# Side-chain replacements in a minibinder against a Roadblock/LAMTOR2 domain

The target is a bacterial Roadblock/LAMTOR2 domain-containing protein.

Target sequence: MTAGKGTLAELRPDFELLVGPLFDLSETLLRKHGDFLPHGAVLDNGGQVTLVAAPPTGEYATSTEVLPHLHEALRAHARDVSLRAVAVAESVEVTLEGKKATRAIKVLVEHARGLTVAFYMPFEKKLMRGFVMGEMFGVEAQAEVTPWAAQSTNANPEHA

Starting minibinder sequence: MEVYDAEVFVRGSDDKNPLNPFYASPDQLKEFVENARAKGDEVEEEDGIIRVYGKDKDGNERVYEIEKIM

Here is the predicted structure of the unmutated complex.
């Protein structure tokens, strides 16, 4: 039975398919605009990656304004196409143990096998160098978009 | 994969609007431009940049500048 929760080692190729393009795009937007608003992507069962944005019908000033629309766009994709994963990229501030708060690109990936991982790439703006990227790290996280984590634990997770 | 970026400006101003809707595919771009044309908005294309002269949800005049970035 392979329907249980996946592990990072098992699912790494799928995570890499989403994480790479989203960090690349986020870095491009960061360098072009000095910041960026949330954007996303989906990985279908055929291994194709499609970038997803909030609907283009509005102006959004903050991540708080964008995220609900982006989440609904991702959920719509998941209803229309069988997906292996979805992901959201956003500009955040993080505090690492023993360090000052720092800016980072965050990519949260939710996999259909029930594993959710947040990947962070810290960055700083240097006076003469522009934006300088730090070392990426990942931590297991809670899903924000899909029901897949609850579905993967058992057929009736509320009575587990 | 083709990726387009959109920036939003106040029409007739030097100020850059920080909102930057992102269109992930040619289909999303096509739909945005088609909807703008259907509403009667002016659309220009020059040097690979598409400019849509429209209005936001509150009726304010905007320029949406769309450019391929990847």
């Amino acid at each position: 039975m392979t329907a249980g929760k996946g592990t990072l080692a098992e699912l790494r190729p799928d995570f890499e398919l989403l994480v790479g393009p989203l960090f690349d795009l986020s870095e491009t937007l960061l360098r072009k605009h000095g910041d960026f608003l949330p954007h996303g992507a989906v990985l279908d069962n055929g291994g194709q990656v499609t970038l997803v944005a909030a609907p283009p019908t509005g102006e959004y000033a903050t991540s708080t304004e964008v995220l609900p629309h982006l989440h609904e766009a991702l959920r719509a994709h998941a209803r229309d196409v069988s997906l292996r994963a979805v992901a959201v990229a956003e500009s955040v501030e993080v505090t690492l143990e023993g360090k000052k708060a720092t800016r980072a690109i965050k990519v949260l990936v939710e996999h259909a096998r029930g594993l959710t991982v947040a990947f962070y790439m810290p960055f700083e703006k240097k006076l003469m160098r522009g934006f300088v990227m730090g070392e990426m790290f990942g931590v297991e996280a809670q899903a924000e978009v899909t029901p897949w984590a609850a579905q993967s634990t058992n057929a009736n997770p509320e009575h587990a | 994969m083709e990726v387009y970026d959109a920036e939003v400006f106040v029409r007739g101003s030097d100020d850059k609007n920080p909102l930057n809707p992102f269109y992930a595919s040619p289909d999303q771009l096509k739909e945005f431009v088609e909807n703008a044309r259907a509403k009667g908005d002016e659309v220009e294309e020059e040097d690979g940049i598409i400019r849509v002269y429209g209005k936001d949800k509150d009726g304010n005049e905007r320029v949406y500048e769309i450019e391929k970035i990847m």

All structures and binding outcomes described here are computed predictions, and none comes from an assay.

## P18I and F32N

The binder's loop residue P18 has no steady target contact, and F32 in helix 1 only grazes target P56. The P18I/F32N design shows unchanged predicted binding. I18 brushes target Y60 and N32 makes no lasting contact, so one marginal contact is traded for another. The starting design remains the parent sequence.

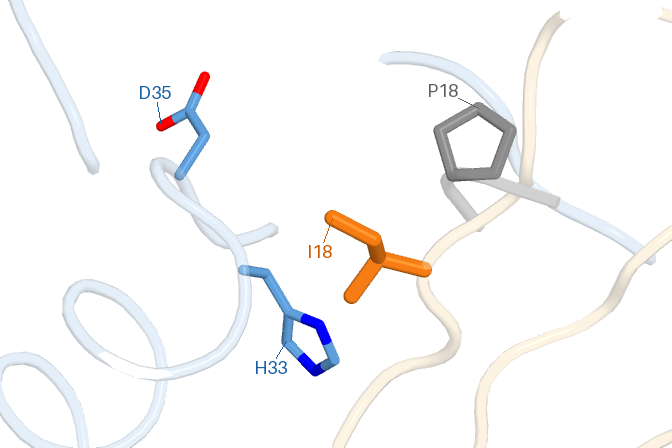
P18I near target H33 and D35, with the old side chain gray, the new one orange and target residues blue. The close-ups each come from a single predicted structure, whose polar contacts are dashed; the text goes by what most predictions agree on, which may be fewer bonds.

## P18L and P21M

Neither binder proline, P18 in the loop or P21 in strand 2, steadily touches the target. With P18L and P21M, the design is predicted to bind as well as the parent sequence. M21 rests against target H33, and binder N20 and Q28 gain hydrogen bonds to the target backbone. These additions bring no evident advantage, and neither replacement is kept.

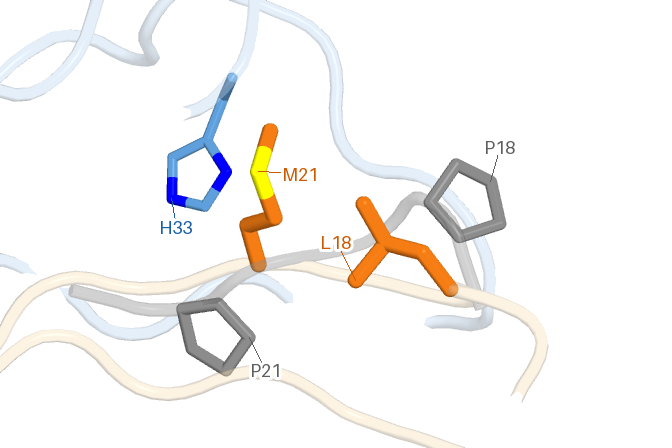
P21M and P18L with target H33, the old binder overlaid on the new pose.

## P21S and F32M

Serine replaces the binder's unengaged P21, and methionine replaces F32, which grazes target P56. The computed verdict is that the pair destabilizes binding. No reliable pose emerges, so contacts cannot explain the loss.

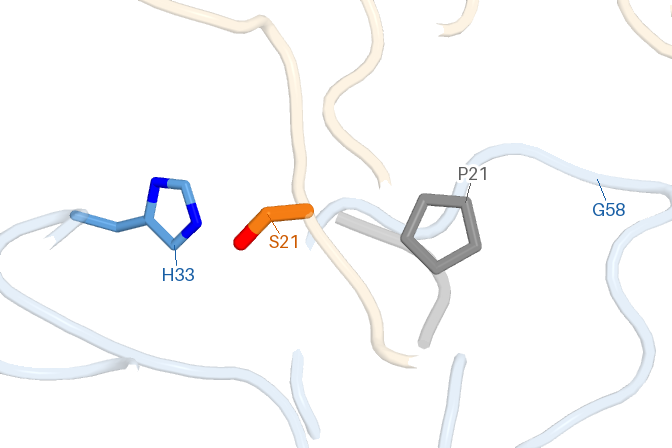
P21S near target H33 and G58, with the variant overlaid on the earlier pose.

## N20H and P21Y

In binder strand 2, N20 lightly touches target L37 and P21 has no steady partner. Carrying N20H and P21Y, the modelled complex appears far more stable than that of the parent sequence. The pose shifts: H20 meets target E59, Y21 lies against target H33 and L37, and binder M1 and Y23 gain packing. The larger rings probably cover surface left unused before, although their contributions are not separated. This design becomes the parent sequence.

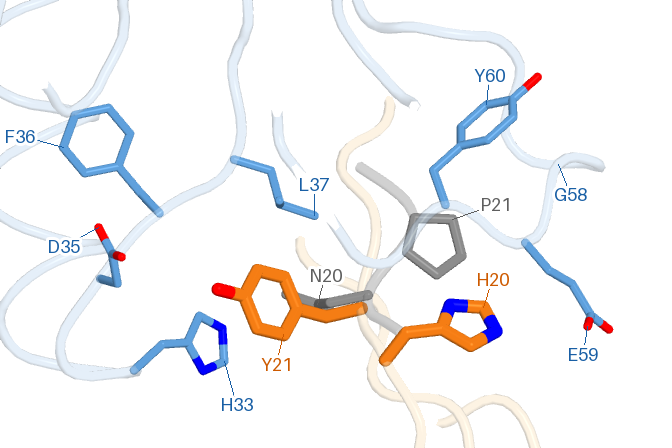
N20H and P21Y with target H33, L37 and E59, the old binder overlaid on the new pose.

## D5E and Y21E

Binder D5, in strand 1, forms a salt bridge with target K32 and a hydrogen bond to target H33, while Y21 covers target H33 and L37. There is reason to expect that glutamate at both positions makes binding much weaker. E5 preserves the aspartate's contacts, but E21 hardly reaches its partners. Exchanging a ring for a charge beside a leucine is the likelier cause.

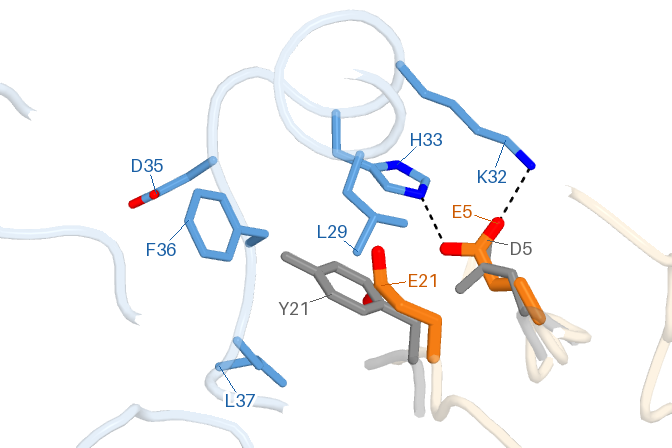
D5E and Y21E with target K32, H33 and L37.

## Y21I and S25A

Binder Y21 lies against target H33 and L37, and the loop residue S25 against target L51. The Y21I/S25A design shows greatly reduced predicted binding. Its placement is uncertain. A branched isoleucine may be a poor substitute for a flat ring, but S25A could also contribute.

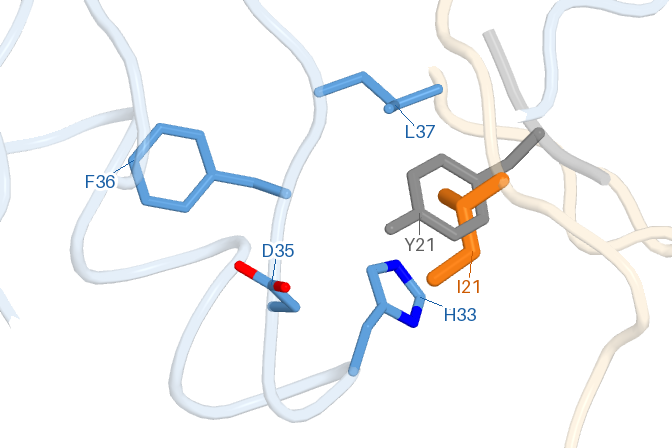
Y21I with target H33, F36 and L37.

## Y21F and F22M

These replacements remove the hydroxyl from binder Y21, beside target H33 and L37, and the ring from F22, beside target P56. The design is predicted to be a far worse binder than the parent sequence. In a shifted pose, F21 moves to target P56, M22 meets target L25, H39 and A53, and binder M1 loses much of its packing. A ring at position 21 is apparently insufficient by itself to hold the arrangement.

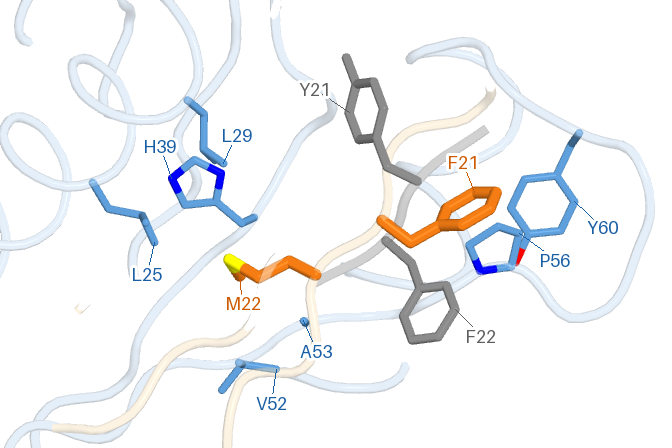
Y21F and F22M with target L25, H39, A53 and P56.

## D5N and A24Y

Binder D5 pairs with target K32 and H33, while A24 in strand 2 skims target L51 and A53. Together, D5N and A24Y are computed to be strongly destabilizing. N5 keeps the hydrogen bond but loses the salt bridge, and binder E67 also loses its bridge to target K32. Y24 only brushes target L51. Lost charge pairing and unproductive bulk are both plausible causes.

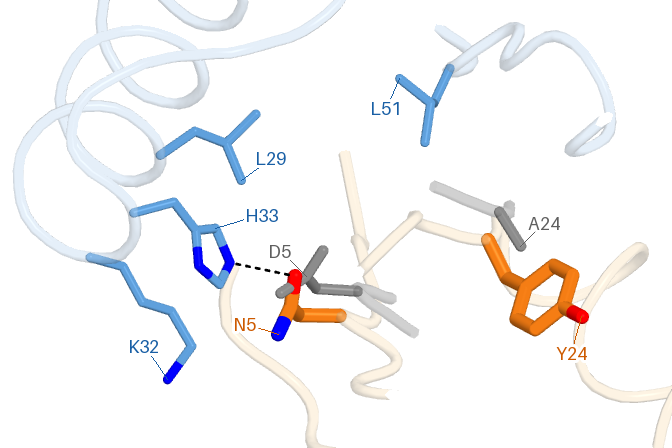
D5N and A24Y with target K32, H33 and L51.

## D5Y, Q28W and F32I

Binder D5 engages target K32 and H33. In helix 1, Q28 hydrogen-bonds to the backbone of target A53, and F32 now rests on target P56. With all three replaced, the modelled complex appears less stable. Y5 touches target L29 and still bonds to H33, but W28 and I32 have no steady partners and the pose shifts. The loss may reflect the missing helix contacts, the missing charge at position 5, or both.

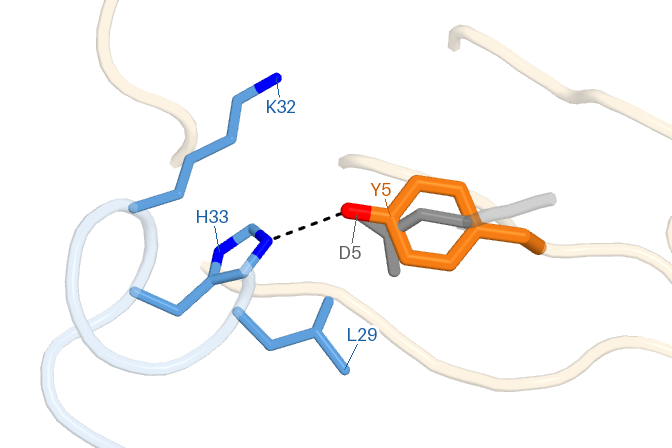
D5Y with target L29, K32 and H33.

## F32K and D56S

Binder F32 contacts target P56, and D56 in strand 4 sits against the like-charged target E59. F32K with D56S is expected to make binding much weaker. Binder K32 finds no partner, S56 scarcely reaches target E59, and M1 loses packing as the pose moves. Any relief of charge repulsion seems to be outweighed.

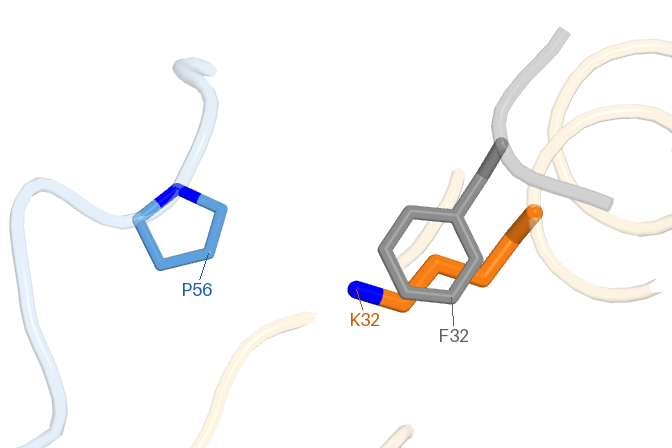
F32K with target P56.

## M1V and F32Y

The binder's terminal M1 nestles among target P21, L25, V49, T50 and L51, while F32 touches target P56. The M1V/F32Y design shows sharply reduced predicted binding. It has no dependable pose. Valine may be too short for this largely nonpolar patch, though its effect cannot be separated from that of F32Y.

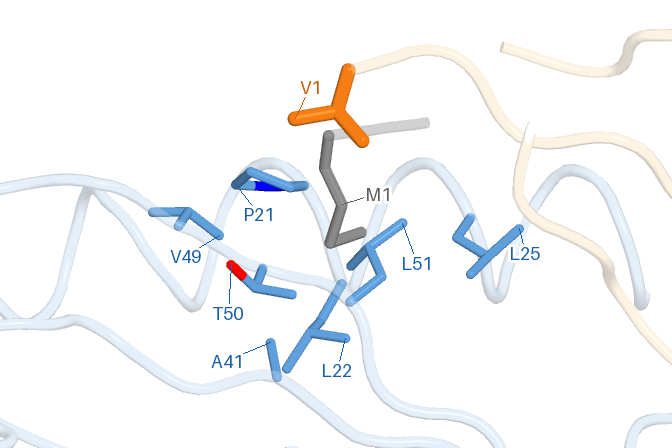
M1V with target P21, L25, V49 and L51.

## D14T and A24M

Binder D14 lies in a loop without steady target contact, and A24 just reaches target L51 and A53. The D14T/A24M design is predicted to be a better binder than the parent sequence. T14 remains unengaged, whereas M24 extends to target P56 and binder I69 gains contact with target T28. Methionine's nonpolar reach is the likelier explanation. Both replacements are carried forward.

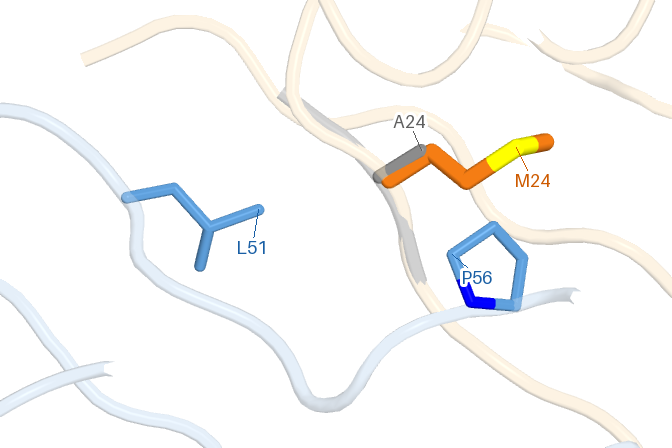
A24M with target L51 and P56.

## D15S, Y23I and I69V

The binder's loop residue D15 has no steady partner. Y23 in strand 2 contacts target L29, L37 and H39 and bonds to the L37 backbone, while I69 in strand 5 covers target L25, T28 and L29. The three replacements together are computed to stabilize binding.

I23 fits against target L29, H39 and L51, V69 makes only light contacts, and S15 stays unengaged. Binder Y21 takes over the hydrogen bond to target L37 and H20 gains one to target E59, although E7 loses its bond to target H33. Strand 2 may be better seated, but no single replacement can be credited. This design becomes the parent sequence.

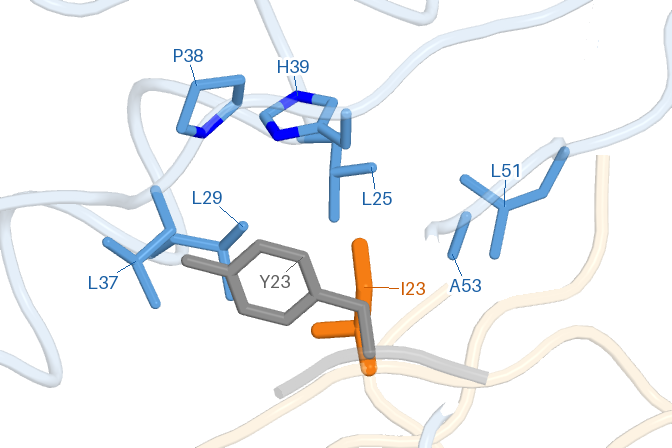
Y23I with target L29, L37, H39 and L51.

## E2L and M24W

Binder E2, in the terminal loop, grazes target L51, and M24 rests on target P56. Carrying E2L and M24W, the modelled complex appears less stable. L2 adds no packing, and W24 only skims target L51 and P56. The rigid indole probably fits less well than a flexible methionine.

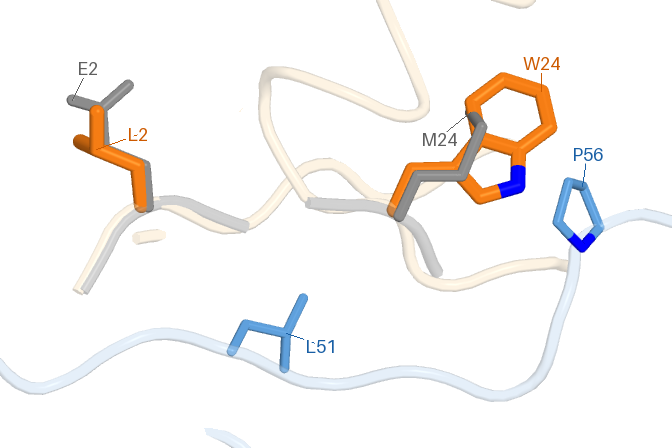
M24W and E2L with target L51 and P56.

## D5T and M24A

Here threonine replaces binder D5, the partner of target K32 and H33, and M24 beside target P56 reverts to alanine. There is reason to expect weaker binding. T5 loses the salt bridge and hydrogen bond, and A24 hardly reaches target P56. Either loss could account for the result.

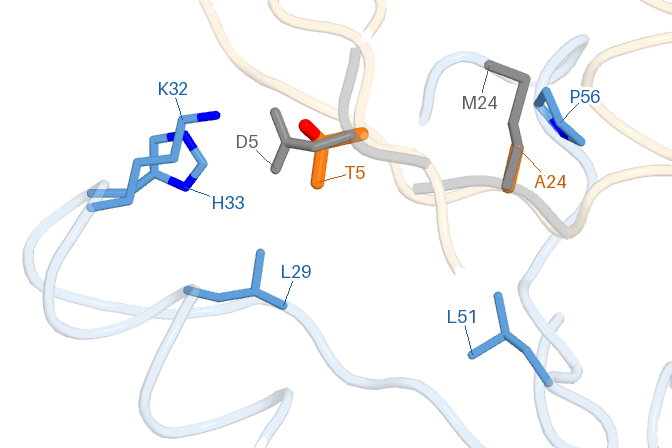
D5T and M24A with target K32, H33 and P56.

## V3K and D56A

Binder V3, in strand 1, sits against target L25 and L51, while D56 lightly touches target E59. The V3K/D56A design shows greatly reduced predicted binding. The complex cannot be modelled with confidence, but placing a charge between two leucines is a plausible cause.

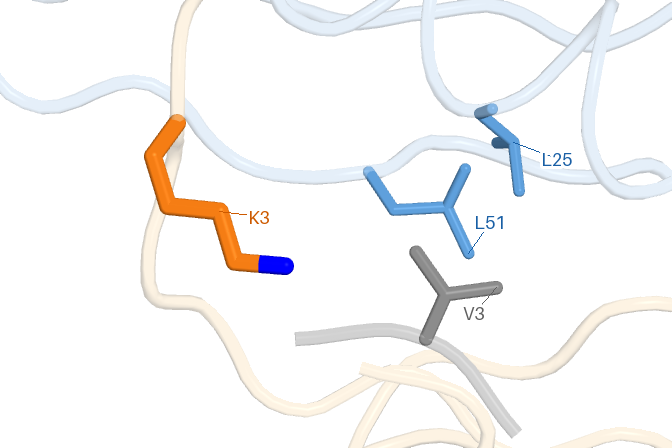
V3K with target L25 and L51, the variant overlaid on the earlier pose.

## M1I and Y64F

Binder M1 occupies the patch around target L25 and V49, and Y64 in strand 5 hydrogen-bonds to target E59. With M1I and Y64F, the design is predicted to bind far worse than the parent sequence. No trustworthy pose is available. Isoleucine shortens and branches the terminal side chain, and phenylalanine lacks the bonding hydroxyl, so either could be responsible.

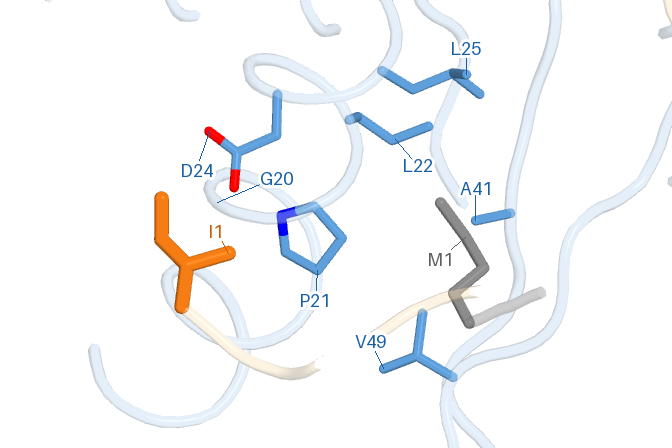
M1I with target P21, L25 and V49, the variant overlaid on the earlier pose.

## I23Y and M24L

Binder I23 contacts target L29, H39 and L51, and M24 contacts target P56. The computed verdict on I23Y with M24L is neutral. Y23 regains its bond to the backbone of target L37, and L24 maintains packing against target P56. Both positions seem to accept alternatives that preserve coverage. The parent sequence is retained.

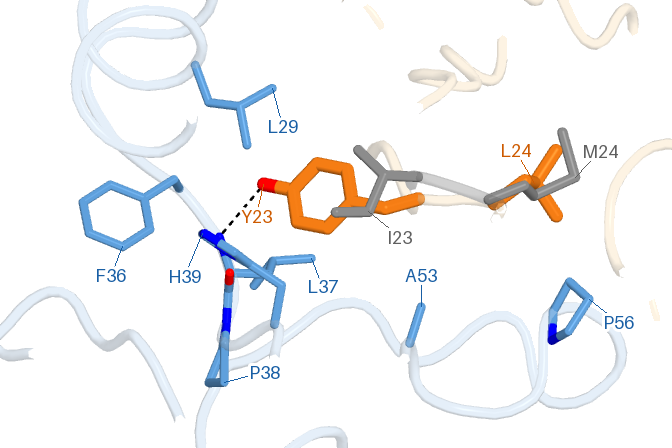
I23Y and M24L with target L29, L37, H39 and P56.

## V3M and E67N

Binder V3 touches target L25 and L51, and E67 in strand 5 forms a salt bridge with target K32. Carrying V3M and E67N, the modelled complex appears about as stable as before. M3 keeps both leucine contacts, while N67 only brushes target K32. This salt bridge may be dispensable, or new packing may offset its loss. Neither replacement is kept.

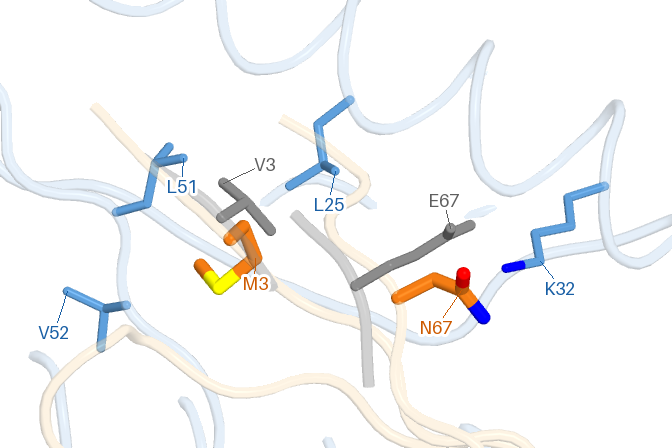
V3M and E67N with target L25, K32 and L51.

## The resulting design

The best design carries D14T, D15S, N20H, P21Y, Y23I, A24M and I69V. Its interface is modelled with confidence, and its predicted binding is far better than that of the starting design.

Final sequence: MEVYDAEVFVRGSTSKNPLHYFIMSPDQLKEFVENARAKGDEVEEEDGIIRVYGKDKDGNERVYEIEKVM

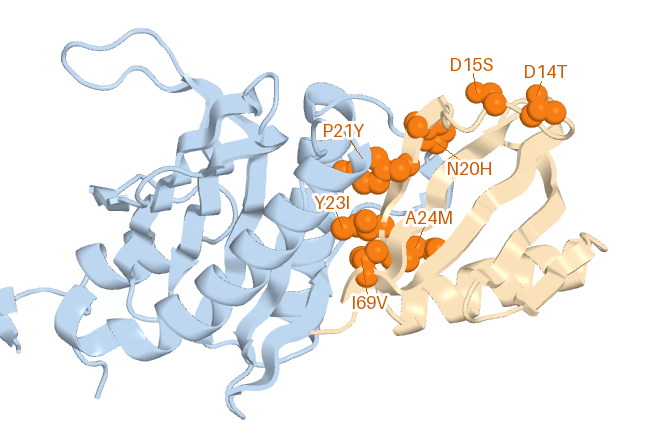
The final complex, with the target pale blue, the binder pale orange and side chains that differ from the start as orange spheres.

## What the predictions favor

The predictions favor an interface centered on binder strand 2. Histidine at 20 bonds to target E59, and tyrosine at 21 covers target L29, H33, F36 and L37 while bonding to the L37 backbone. Position 23 accepts isoleucine or tyrosine. Target P56 is covered by binder F22 and by methionine or leucine at 24, where designs with alanine or a large ring fare worse.

The nonpolar patch around target L25 and L51 favors methionine at binder position 1 and valine or methionine at 3. Among polar contacts, the favored designs keep aspartate at 5 for target K32 and H33, glutamine at 28 for the backbone of target A53, and tyrosine at 64 for target E59.

The predictions argue against valine or isoleucine at binder position 1, lysine at 3, and replacing D5 or Y21. Because every design combines replacements, each of these preferences remains an inference.